An antibody Fv against a ribonuclease P protein subunit

The binder covers a patch of helix and loop on ribonuclease P protein subunit p14-like isoform X1, from Priapulus caudatus. This surface mixes arginines and lysines with small polar residues, tyrosines and other hydrophobic side chains. All structures and binding outcomes here come from computed predictions of the interface, not from measurement.

Target sequence: MYERRVITKSEFHYMRVSLDVQNPAKALPVELTNVYFKQAVTAALTRLFGDIGGAMVAVDVLKYNEGDRSAILRVHSHNLVKLWSALTLTDRYMSRKCAFRVHQVSPYLMGLAVNSREYEHT

Starting Fv: VH: QVQLQQSGSELVRPGASVKLSCKASGYTFTNVAIHWVKQRPGQGLEWIGTIYPDDDETYYDEKFKNKATLTVDTSSSTAFMQLSSLTSEDSAVYFCTRDPYDDDTGDYDSYWGQGTLVTVSA VL: QAVVTQESALTTSPGETVTLTCRSSTGGDDPPGFANWVQEKPDHFFTGLIGDARYRFPGVPARFSGSLIGHKAALTITGAQTEDESVYFCALEINLHLVFGGGTKLTVL

Predicted structure:
Amino acid sequence: MYERRVITKSEFHYMRVSLDVQNPAKALPVELTNVYFKQAVTAALTRLFGDIGGAMVAVDVLKYNEGDRSAILRVHSHNLVKLWSALTLTDRYMSRKCAFRVHQVSPYLMGLAVNSREYEHT
Amino acid sequence: QVQLQQSGSELVRPGASVKLSCKASGYTFTNVAIHWVKQRPGQGLEWIGTIYPDDDETYYDEKFKNKATLTVDTSSSTAFMQLSSLTSEDSAVYFCTRDPYDDDTGDYDSYWGQGTLVTVSA
Amino acid sequence: QAVVTQESALTTSPGETVTLTCRSSTGGDDPPGFANWVQEKPDHFFTGLIGDARYRFPGVPARFSGSLIGHKAALTITGAQTEDESVYFCALEINLHLVFGGGTKLTVL
């Protein structure tokens, strides 16, 4: 939903993201819990920016869906490009070939939720 | 069969350097990370670092960043660890181990080298 | 710098069930995810038992199982045998670093 103009300076940005693992049927069923997904995001940041640089990019995992390995990520707006770059450059995690897919990016959580409501309505 | 064959024992003087090898066979060398691990007598295991043979990406424990250098030769399917400026603290058995999961074949097992004894003696 | 904590020693008897635990000092309250369990056999011979917290590697006896309990990874030996007397290490991947615990010495009397 619409935020106030002060919030439109957008302290945060929101991303709808999924993690595709190349050969999930051959590996043990890795339950991609909220924890695993967050660890993969954190590893992506550390890989690109190092331990200190990665740790400076705080990311919250909101609304994780185990069924399709998707989440809404919240990040400070000044870190959006760093997070987006780290996710886009990811080609593996723990010797497993994988890729993040960024589906939507919005300064408003409701920009993502509106799409969810329309989907649920149908 | 997957094997990791390590080089033989080393007796070296303080201040010297040594280069240990770990020859991999039975799988595609570039598919899977190689970890290096130290065990001093009567002590637990210490992770030294990890190398990804496909792109030479390396990660080190902070204690070993100025001690160990990890490299690979993909043409011979061999990983190397050079230890520099040796002291008595470096006297240990050093192991290479492969990450358990091979994403190309779905192989998921534990593979350890036999260890290389390094003795630093005046 | 992350620290991985294990019991230093445990004692059990043949036929008993024993559980070894492993947790990270920096993982917050979250379970450690991808714990690996390694056994040190005589003459510094290391063999993996469990990968990704729960997967028993080929050839590992069925009495060994891995699980996640609260904020810990757990290795359970159901019906311990005298040959299970050894040192067991857990290893956690924490932010691209592999961190070993101090090892648990299991005595089977």
């Amino acid at each position: 939903m619409y935020e106030r103009r002060v919030i439109t300076k957008s302290e945060f940005h929101y991303m709808r993201v999924s993690l595709d693992v190349q050969n999930p049927a051959k590996a043990l069923p890795v339950e991609l819990t909220n924890v695993y997904f967050k660890q993969a995001v954190t590893a992506a940041l550390t890989r690109l920016f190092g331990d200190i640089g990665g740790a400076m990019v705080a990311v919250d995992v909101l609304k994780y869906n185990e069924g399709d390995r998707s989440a809404i990520l919240r990040v400070h707006s000044h870190n959006l490009v760093k997070l987006w770059s780290a996710l886009t450059l990811t080609d593996r995690y723990m010797s497993r070939k994988c890729a993040f897919r960024v589906h939507q990016v919005s300064p408003y959580l409701m920009g993502l939720a509106v799409n969810s409501r329309e989907y649920e309505h149908t | 069969q997957v094997q990791l064959q390590q080089s033989g024992s080393e007796l070296v003087r303080p201040g010297a350097s040594v280069k240990l090898s770990c020859k991999a066979s039975g799988y595609t060398f570039t598919n899977v990370a190689i970890h290096w691990v130290k065990q001093r007598p009567g002590q637990g295991l210490e992770w030294i670092g990890t190398i990804y043979p496909d792109d030479d990406e390396t990660y080190y424990d902070e204690k070993f960043k100025n001690k160990a250098t990890l490299t690979v030769d993909t043409s011979s399917s061999t990983a190397f660890m050079q230890l520099s400026s040796l002291t008595s603290e470096d006297s240990a058995v050093y192991f290479c181990t492969r990450d358990p999961y091979d994403d190309d074949t779905g192989d998921y097992d534990s593979y350890w080298g036999q260890g290389t004894l390094v003795t630093v003696s005046a | 710098q992350a620290v991985v904590t294990q019991e230093s020693a445990l004692t059990t008897s043949p036929g008993e069930t024993v559980t070894l635990t492993c947790r990270s000092s920096t993982g917050g309250d979250d379970p450690p995810g991808f714990a690996n369990w390694v056994q040190e056999k005589p003459d510094h011979f290391f063999t993996g038992l469990i990968g990704d917290a729960r997967y028993r590697f080929p050839g590992v006896p069925a009495r060994f199982s891995g699980s996640l309990i609260g904020h810990k990874a757990a290795l359970t030996i159901t019906g311990a045998q005298t040959e299970d007397e050894s040192v067991y290490f857990c290893a956690l991947e924490i932010n691209l670093h592999l961190v070993f615990g101090g090892g648990t010495k299991l005595t089977v009397l």

Binder residues are marked heavy or light, and unmarked residues belong to the target. Numbering is sequential along each chain and follows no antibody scheme. Each mutant is made from the template, the best design so far, and compared with it.

1. True or false: relative to the template, light H97→Y is predicted to favor binding. False; it is expected to disfavor binding. In CDR-L3, the histidine hydrogen-bonds to D51, which the tyrosine only grazes. The pose shifts, and although new contacts appear, the bond from light N95 to T46 and the salt bridge from heavy D55 to R47 disappear. The longer ring probably cannot put its polar group where D51 needs it.

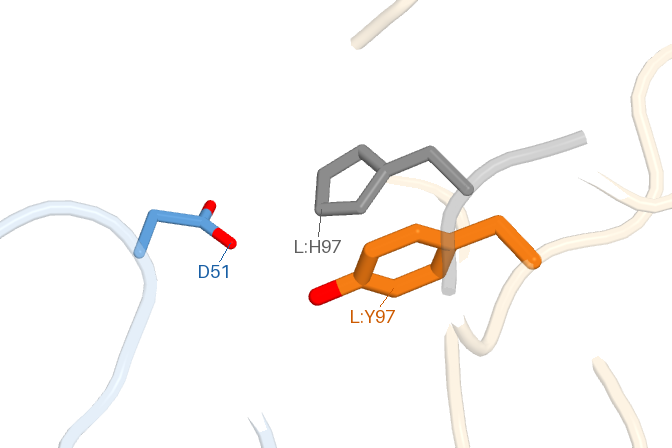
Light H97→Y beside D51, with the old side chain gray, the new one orange and target residues blue. Each close-up shows one of several predicted models, with close polar atoms joined by dashes; the text goes by what most predictions agree on, which may be fewer bonds.

2. How does heavy G106→Q fare against the target in the prediction? It fares worse. Glycine and glutamine alike only brush K26 from CDR-H3, while elsewhere heavy D55 loses its salt bridge to R47. The local contacts do not explain the result, though the loop may need glycine's backbone freedom.

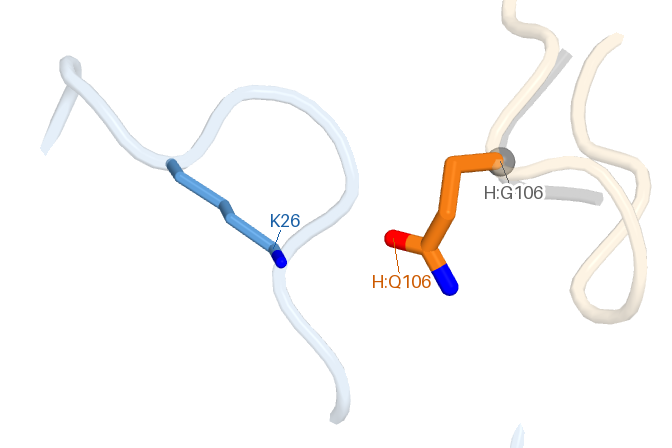
Heavy G106→Q near K26, with the old binder laid onto the new pose.

3. What is the predicted consequence of heavy D54→W for target engagement? Probably weaker engagement. This CDR-H2 aspartate forms a salt bridge with R92, whereas tryptophan merely rests against the arginine. The pose moves, and light N95 no longer sits snugly against T46. The trouble may lie in the added bulk as much as in the missing charge.

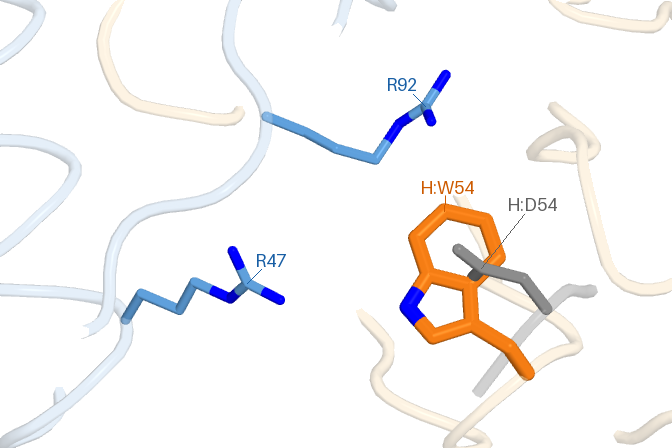
Heavy D54→W with R47 and R92.

4. True or false: light L96→F would improve modelled binding. False; the model has it weakening. The CDR-L3 leucine nestles against A43, T46 and R47 on a target helix, and phenylalanine keeps A43 and R47 but gives up T46. As the binder shifts, CDR-H3 gains contacts around Q22 and P24, but heavy D54 loses its salt bridge to R92 and heavy D55 its bridge to R47. This ring seems to fit the helix less well.

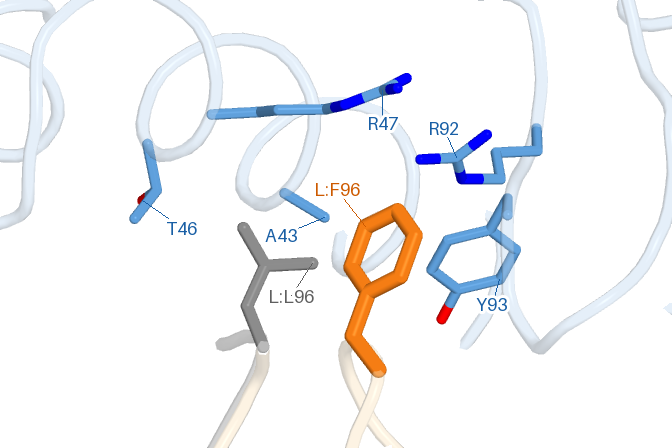
Light L96→F with A43, T46, R47, R92 and Y93.

5. How is light E93→R expected to do? It does better, and this mutant becomes the template. Both side chains lie against M94 from CDR-L3, so the contacts offer no clear reason. Arginine's long aliphatic stem may suit methionine, or the charge reversal may help the acid-rich binder internally, but both ideas are conjecture.

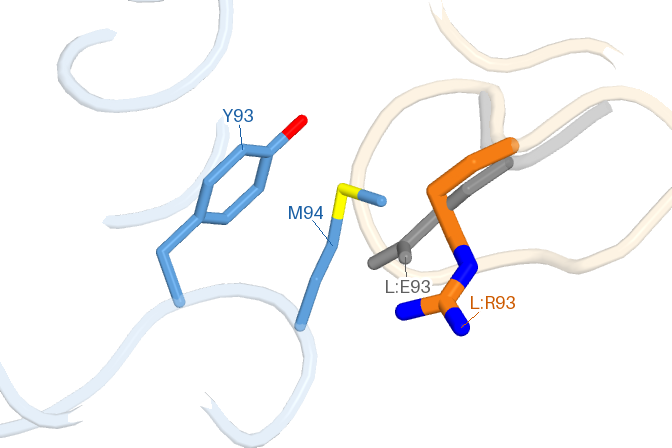
Light E93→R beside Y93 and M94.

6. What does light L96→W do to predicted engagement? Probably nothing, so leucine stays. Tryptophan keeps the leucine's contacts with A43, T46 and R47, reaches R92 and hydrogen-bonds to the backbone of A43. Unlike phenylalanine on the earlier template, it holds on to T46. The position can evidently take a large ring, although the extra contacts bring no computed gain.

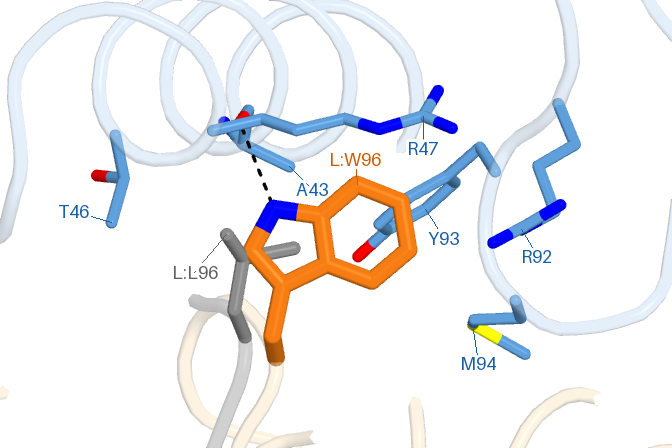
Light L96→W with A43, T46, R47, R92, Y93 and M94.

7. True or false: light N95→T is predicted to strengthen binding. False; binding is expected to be unaffected, and the template stands. The CDR-L3 asparagine leans on T46 and hydrogen-bonds to it, while the shorter threonine comes only loosely near T42, A43, T46 and D51. That hydrogen bond apparently contributes little.

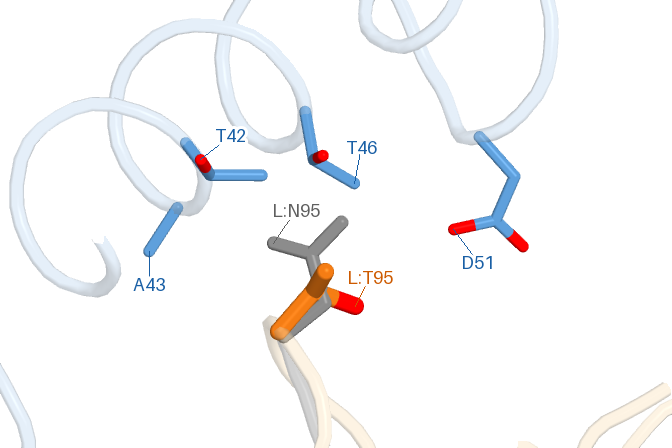
Light N95→T with T42, A43, T46 and D51.

8. How does the mutant with heavy V32→H and heavy D55→W fare in the model? It fares worse. In CDR-H1, valine's faint touch on S95 gives way to no lasting contact. In CDR-H2, tryptophan lies against R92 in place of the aspartate's salt bridges to R47 and R92. Heavy Y52 loses contact with R92, heavy E57 lies less closely against R47, and the backbone bond from heavy A33 to S95 goes. Heavy D107 gains a salt bridge to K26. Disturbing the acidic loop is a plausible cause, but the two changes cannot be separated.

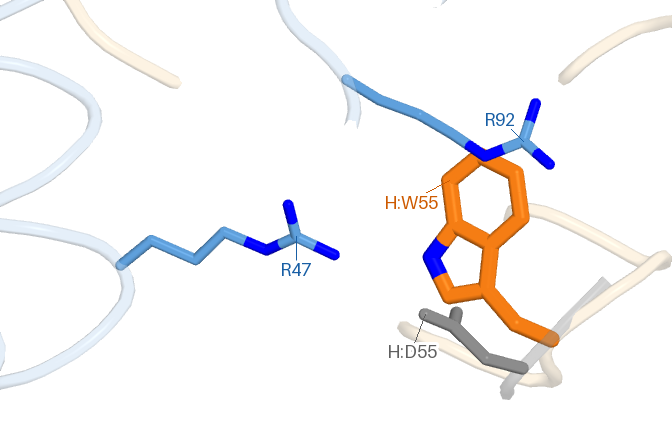
Heavy D55→W with R47 and R92.

9. What is the expected effect of heavy Y59→W on engagement? Probably stronger engagement, and the change is carried forward. The CDR-H2 tyrosine hardly reaches R47, but tryptophan settles against both T46 and R47, and light H97 now presses against D51. The broader ring likely covers helix surface that was poorly filled. This seems to outweigh losing the salt bridge from heavy D55 to R47 and the close fit of heavy E57 against that arginine.

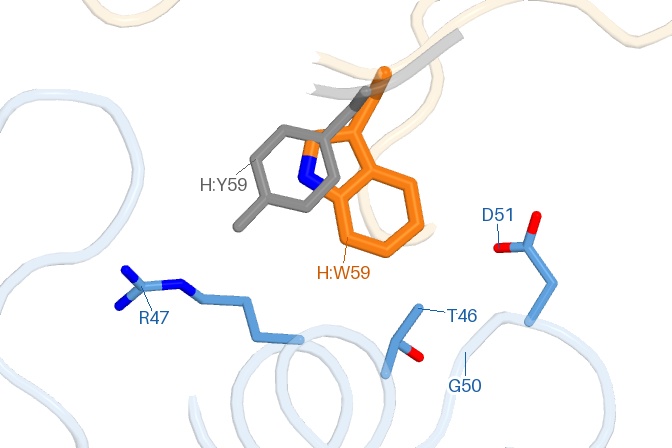
Heavy Y59→W with T46, R47, G50 and D51.

10. True or false: heavy D103→N would favor binding in the prediction. False; it would make little difference, so aspartate remains. This CDR-H3 residue lies against R96 and hydrogen-bonds to the backbone of K97. Asparagine keeps that bond and leans on K97 instead. With no salt bridge at stake in this template, a neutral side chain of similar shape seems sufficient.

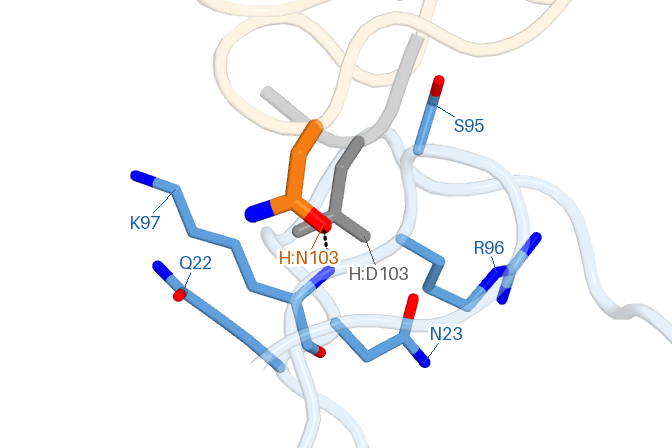
Heavy D103→N with Q22, N23, S95, R96 and K97.

11. How does heavy N31→L together with light Y55→H compare with the template? It is predicted to fare about equally, and neither change is kept. In CDR-H1, leucine skims S95 and K97 just as asparagine does. In CDR-L2, tyrosine rests on P29, while the smaller histidine only grazes P29 and V30. Heavy D103 also loses its contacts with R96 and K97, and heavy D104 its salt bridge to K97. The contacts do not explain why these losses cost so little.

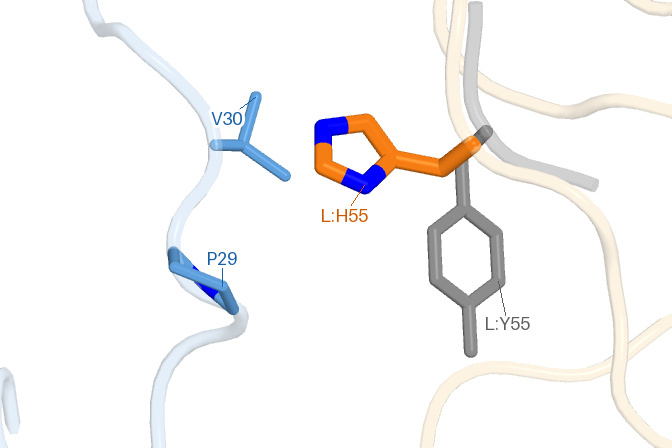
Light Y55→H beside P29 and V30.

12. What do heavy W59→Y and heavy D99→S together mean for predicted engagement? Probably much weaker engagement. Restoring tyrosine gives up the close fit against T46 and R47, and light H97 loses its hold on D51. In CDR-H3, serine still hydrogen-bonds to S95 but no longer fits tightly against it. A new salt bridge from light D52 to R96 does not compensate. Since tryptophan helps on its own in mutant 9, its removal likely accounts for part of the drop, while the serine's share is unknown.

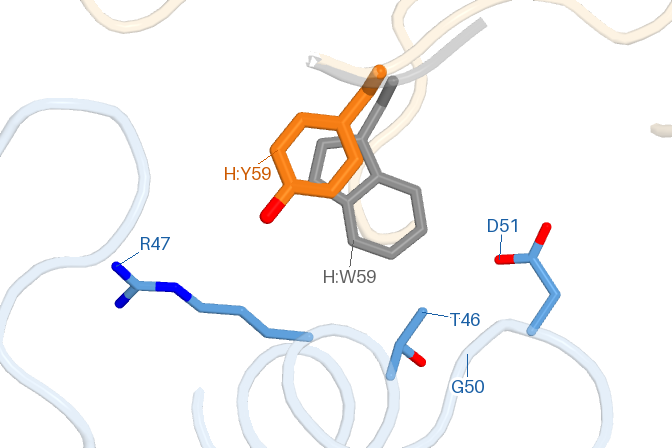
Heavy W59→Y with T46, R47, G50 and D51.

13. True or false: heavy D54→S combined with light G33→L is expected to favor binding. True, and both changes enter the template. Serine gives up the salt bridge to R92 and scarcely contacts it. In CDR-L1, glycine only brushes V35, whereas leucine fits against V35 and Y36. Light D30 also closes on V35, light F34 on V30 and light D52 on P29, although heavy A33 loses its backbone bond to S95 and light N95 its contact with T42. Better cover of this hydrophobic patch is a reasonable explanation, but neither change is tested alone. The salt bridge at heavy 54 does appear dispensable in this combination.

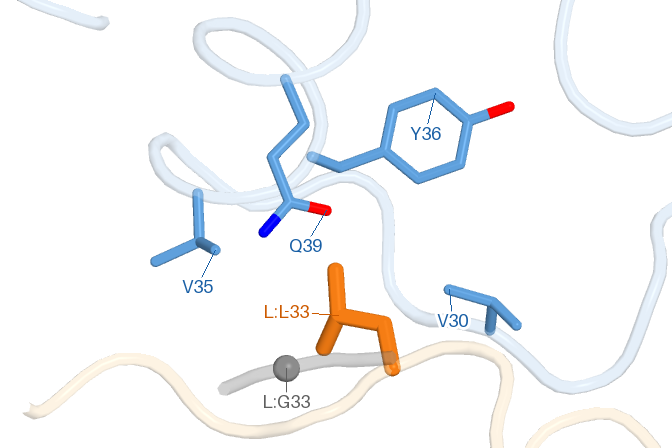
Light G33→L with V30, V35, Y36 and Q39.

14. How does heavy D103→N fare on this template? It is predicted to fare worse. The aspartate now forms a salt bridge with R96, besides bonding to the backbone of K97. Asparagine keeps that bond and adds hydrogen bonds with Q22 and S95, but it cannot pair charges. This probably explains the contrast with mutant 10: the charge matters once it has a partner.

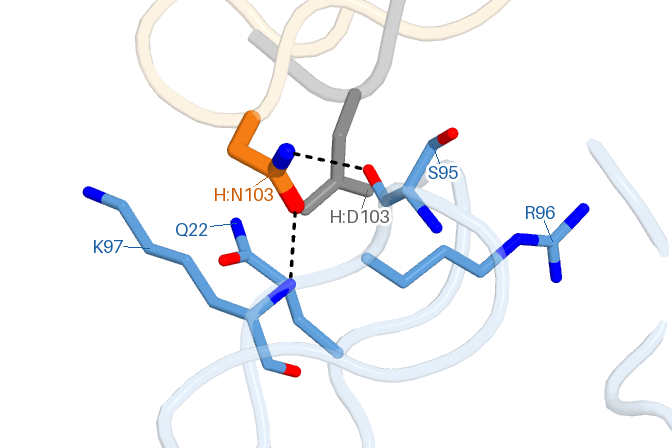
Heavy D103→N with Q22, S95, R96 and K97.

15. What consequence is predicted for heavy D99→E? Probably no change in engagement, so the template is retained. Both acids hydrogen-bond to S95, which suggests that this CDR-H3 site has room for an extra methylene but no use for it.

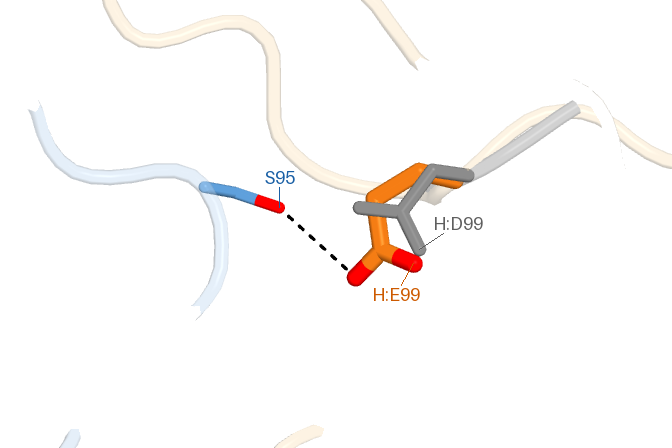
Heavy D99→E beside S95.

16. True or false: heavy W59→G with heavy D103→P would favor modelled binding. False; it is computed to disfavor binding. Glycine leaves T46 and R47 without the ring that covers them. Proline touches K97 and makes a backbone hydrogen bond with Q22, but loses the salt bridge to R96 and the bond to the K97 backbone. The pose shifts, and despite some new contacts, light P31 and light L33 leave V35 while light F34 leaves Y93. Each change removes something that looks useful in other mutants, so both may contribute.

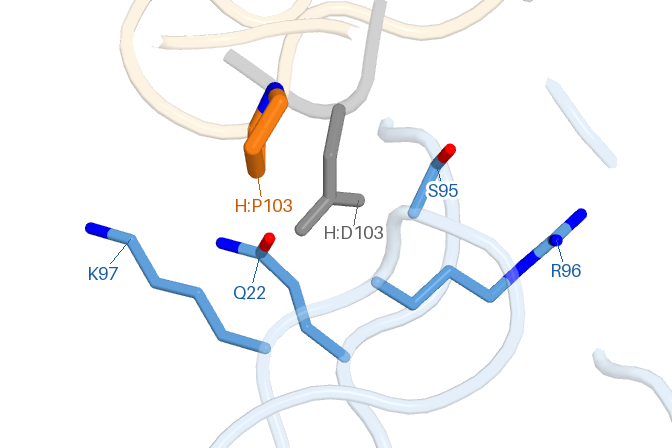
Heavy D103→P with Q22, S95, R96 and K97.

The best design overall is mutant 13, which carries light E93→R, heavy Y59→W, heavy D54→S and light G33→L. Its predicted binding is far better than that of the starting Fv, and its interface is modelled with confidence.

Final Fv: VH: QVQLQQSGSELVRPGASVKLSCKASGYTFTNVAIHWVKQRPGQGLEWIGTIYPSDDETWYDEKFKNKATLTVDTSSSTAFMQLSSLTSEDSAVYFCTRDPYDDDTGDYDSYWGQGTLVTVSA VL: QAVVTQESALTTSPGETVTLTCRSSTGGDDPPLFANWVQEKPDHFFTGLIGDARYRFPGVPARFSGSLIGHKAALTITGAQTEDESVYFCALRINLHLVFGGGTKLTVL

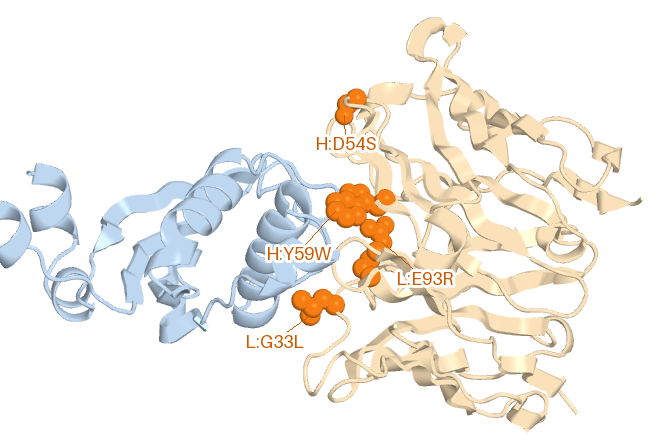
The whole final complex, with the target pale blue, the binder pale orange and side chains that differ from the start as orange spheres.

The predictions favor a binder that combines close hydrophobic cover with well-placed acids. At T46 and R47 they favor tryptophan at heavy 59, with leucine or tryptophan at light 96 and histidine at light 97 to bond to D51. Around V30, V35, Y36, Y93 and M94, the best design presents light P31, L33 and F34, with the leucine supported only in combination with serine at heavy 54. Beside M94, arginine is preferred to glutamate at light 93.

The basic residues are met by acids: heavy D55 and E57 at R92, heavy E57 at R47, heavy D103 at R96 and heavy D104 at K97. Heavy Y52 and Y101 add aromatic cover to R92 and R96 respectively, and either acid at heavy 99 serves S95. The predictions argue against tryptophan at heavy 54, glutamine at heavy 106, phenylalanine at light 96 and tyrosine at light 97. They also discourage shrinking heavy W59, or neutralizing heavy D103 when it pairs with R96.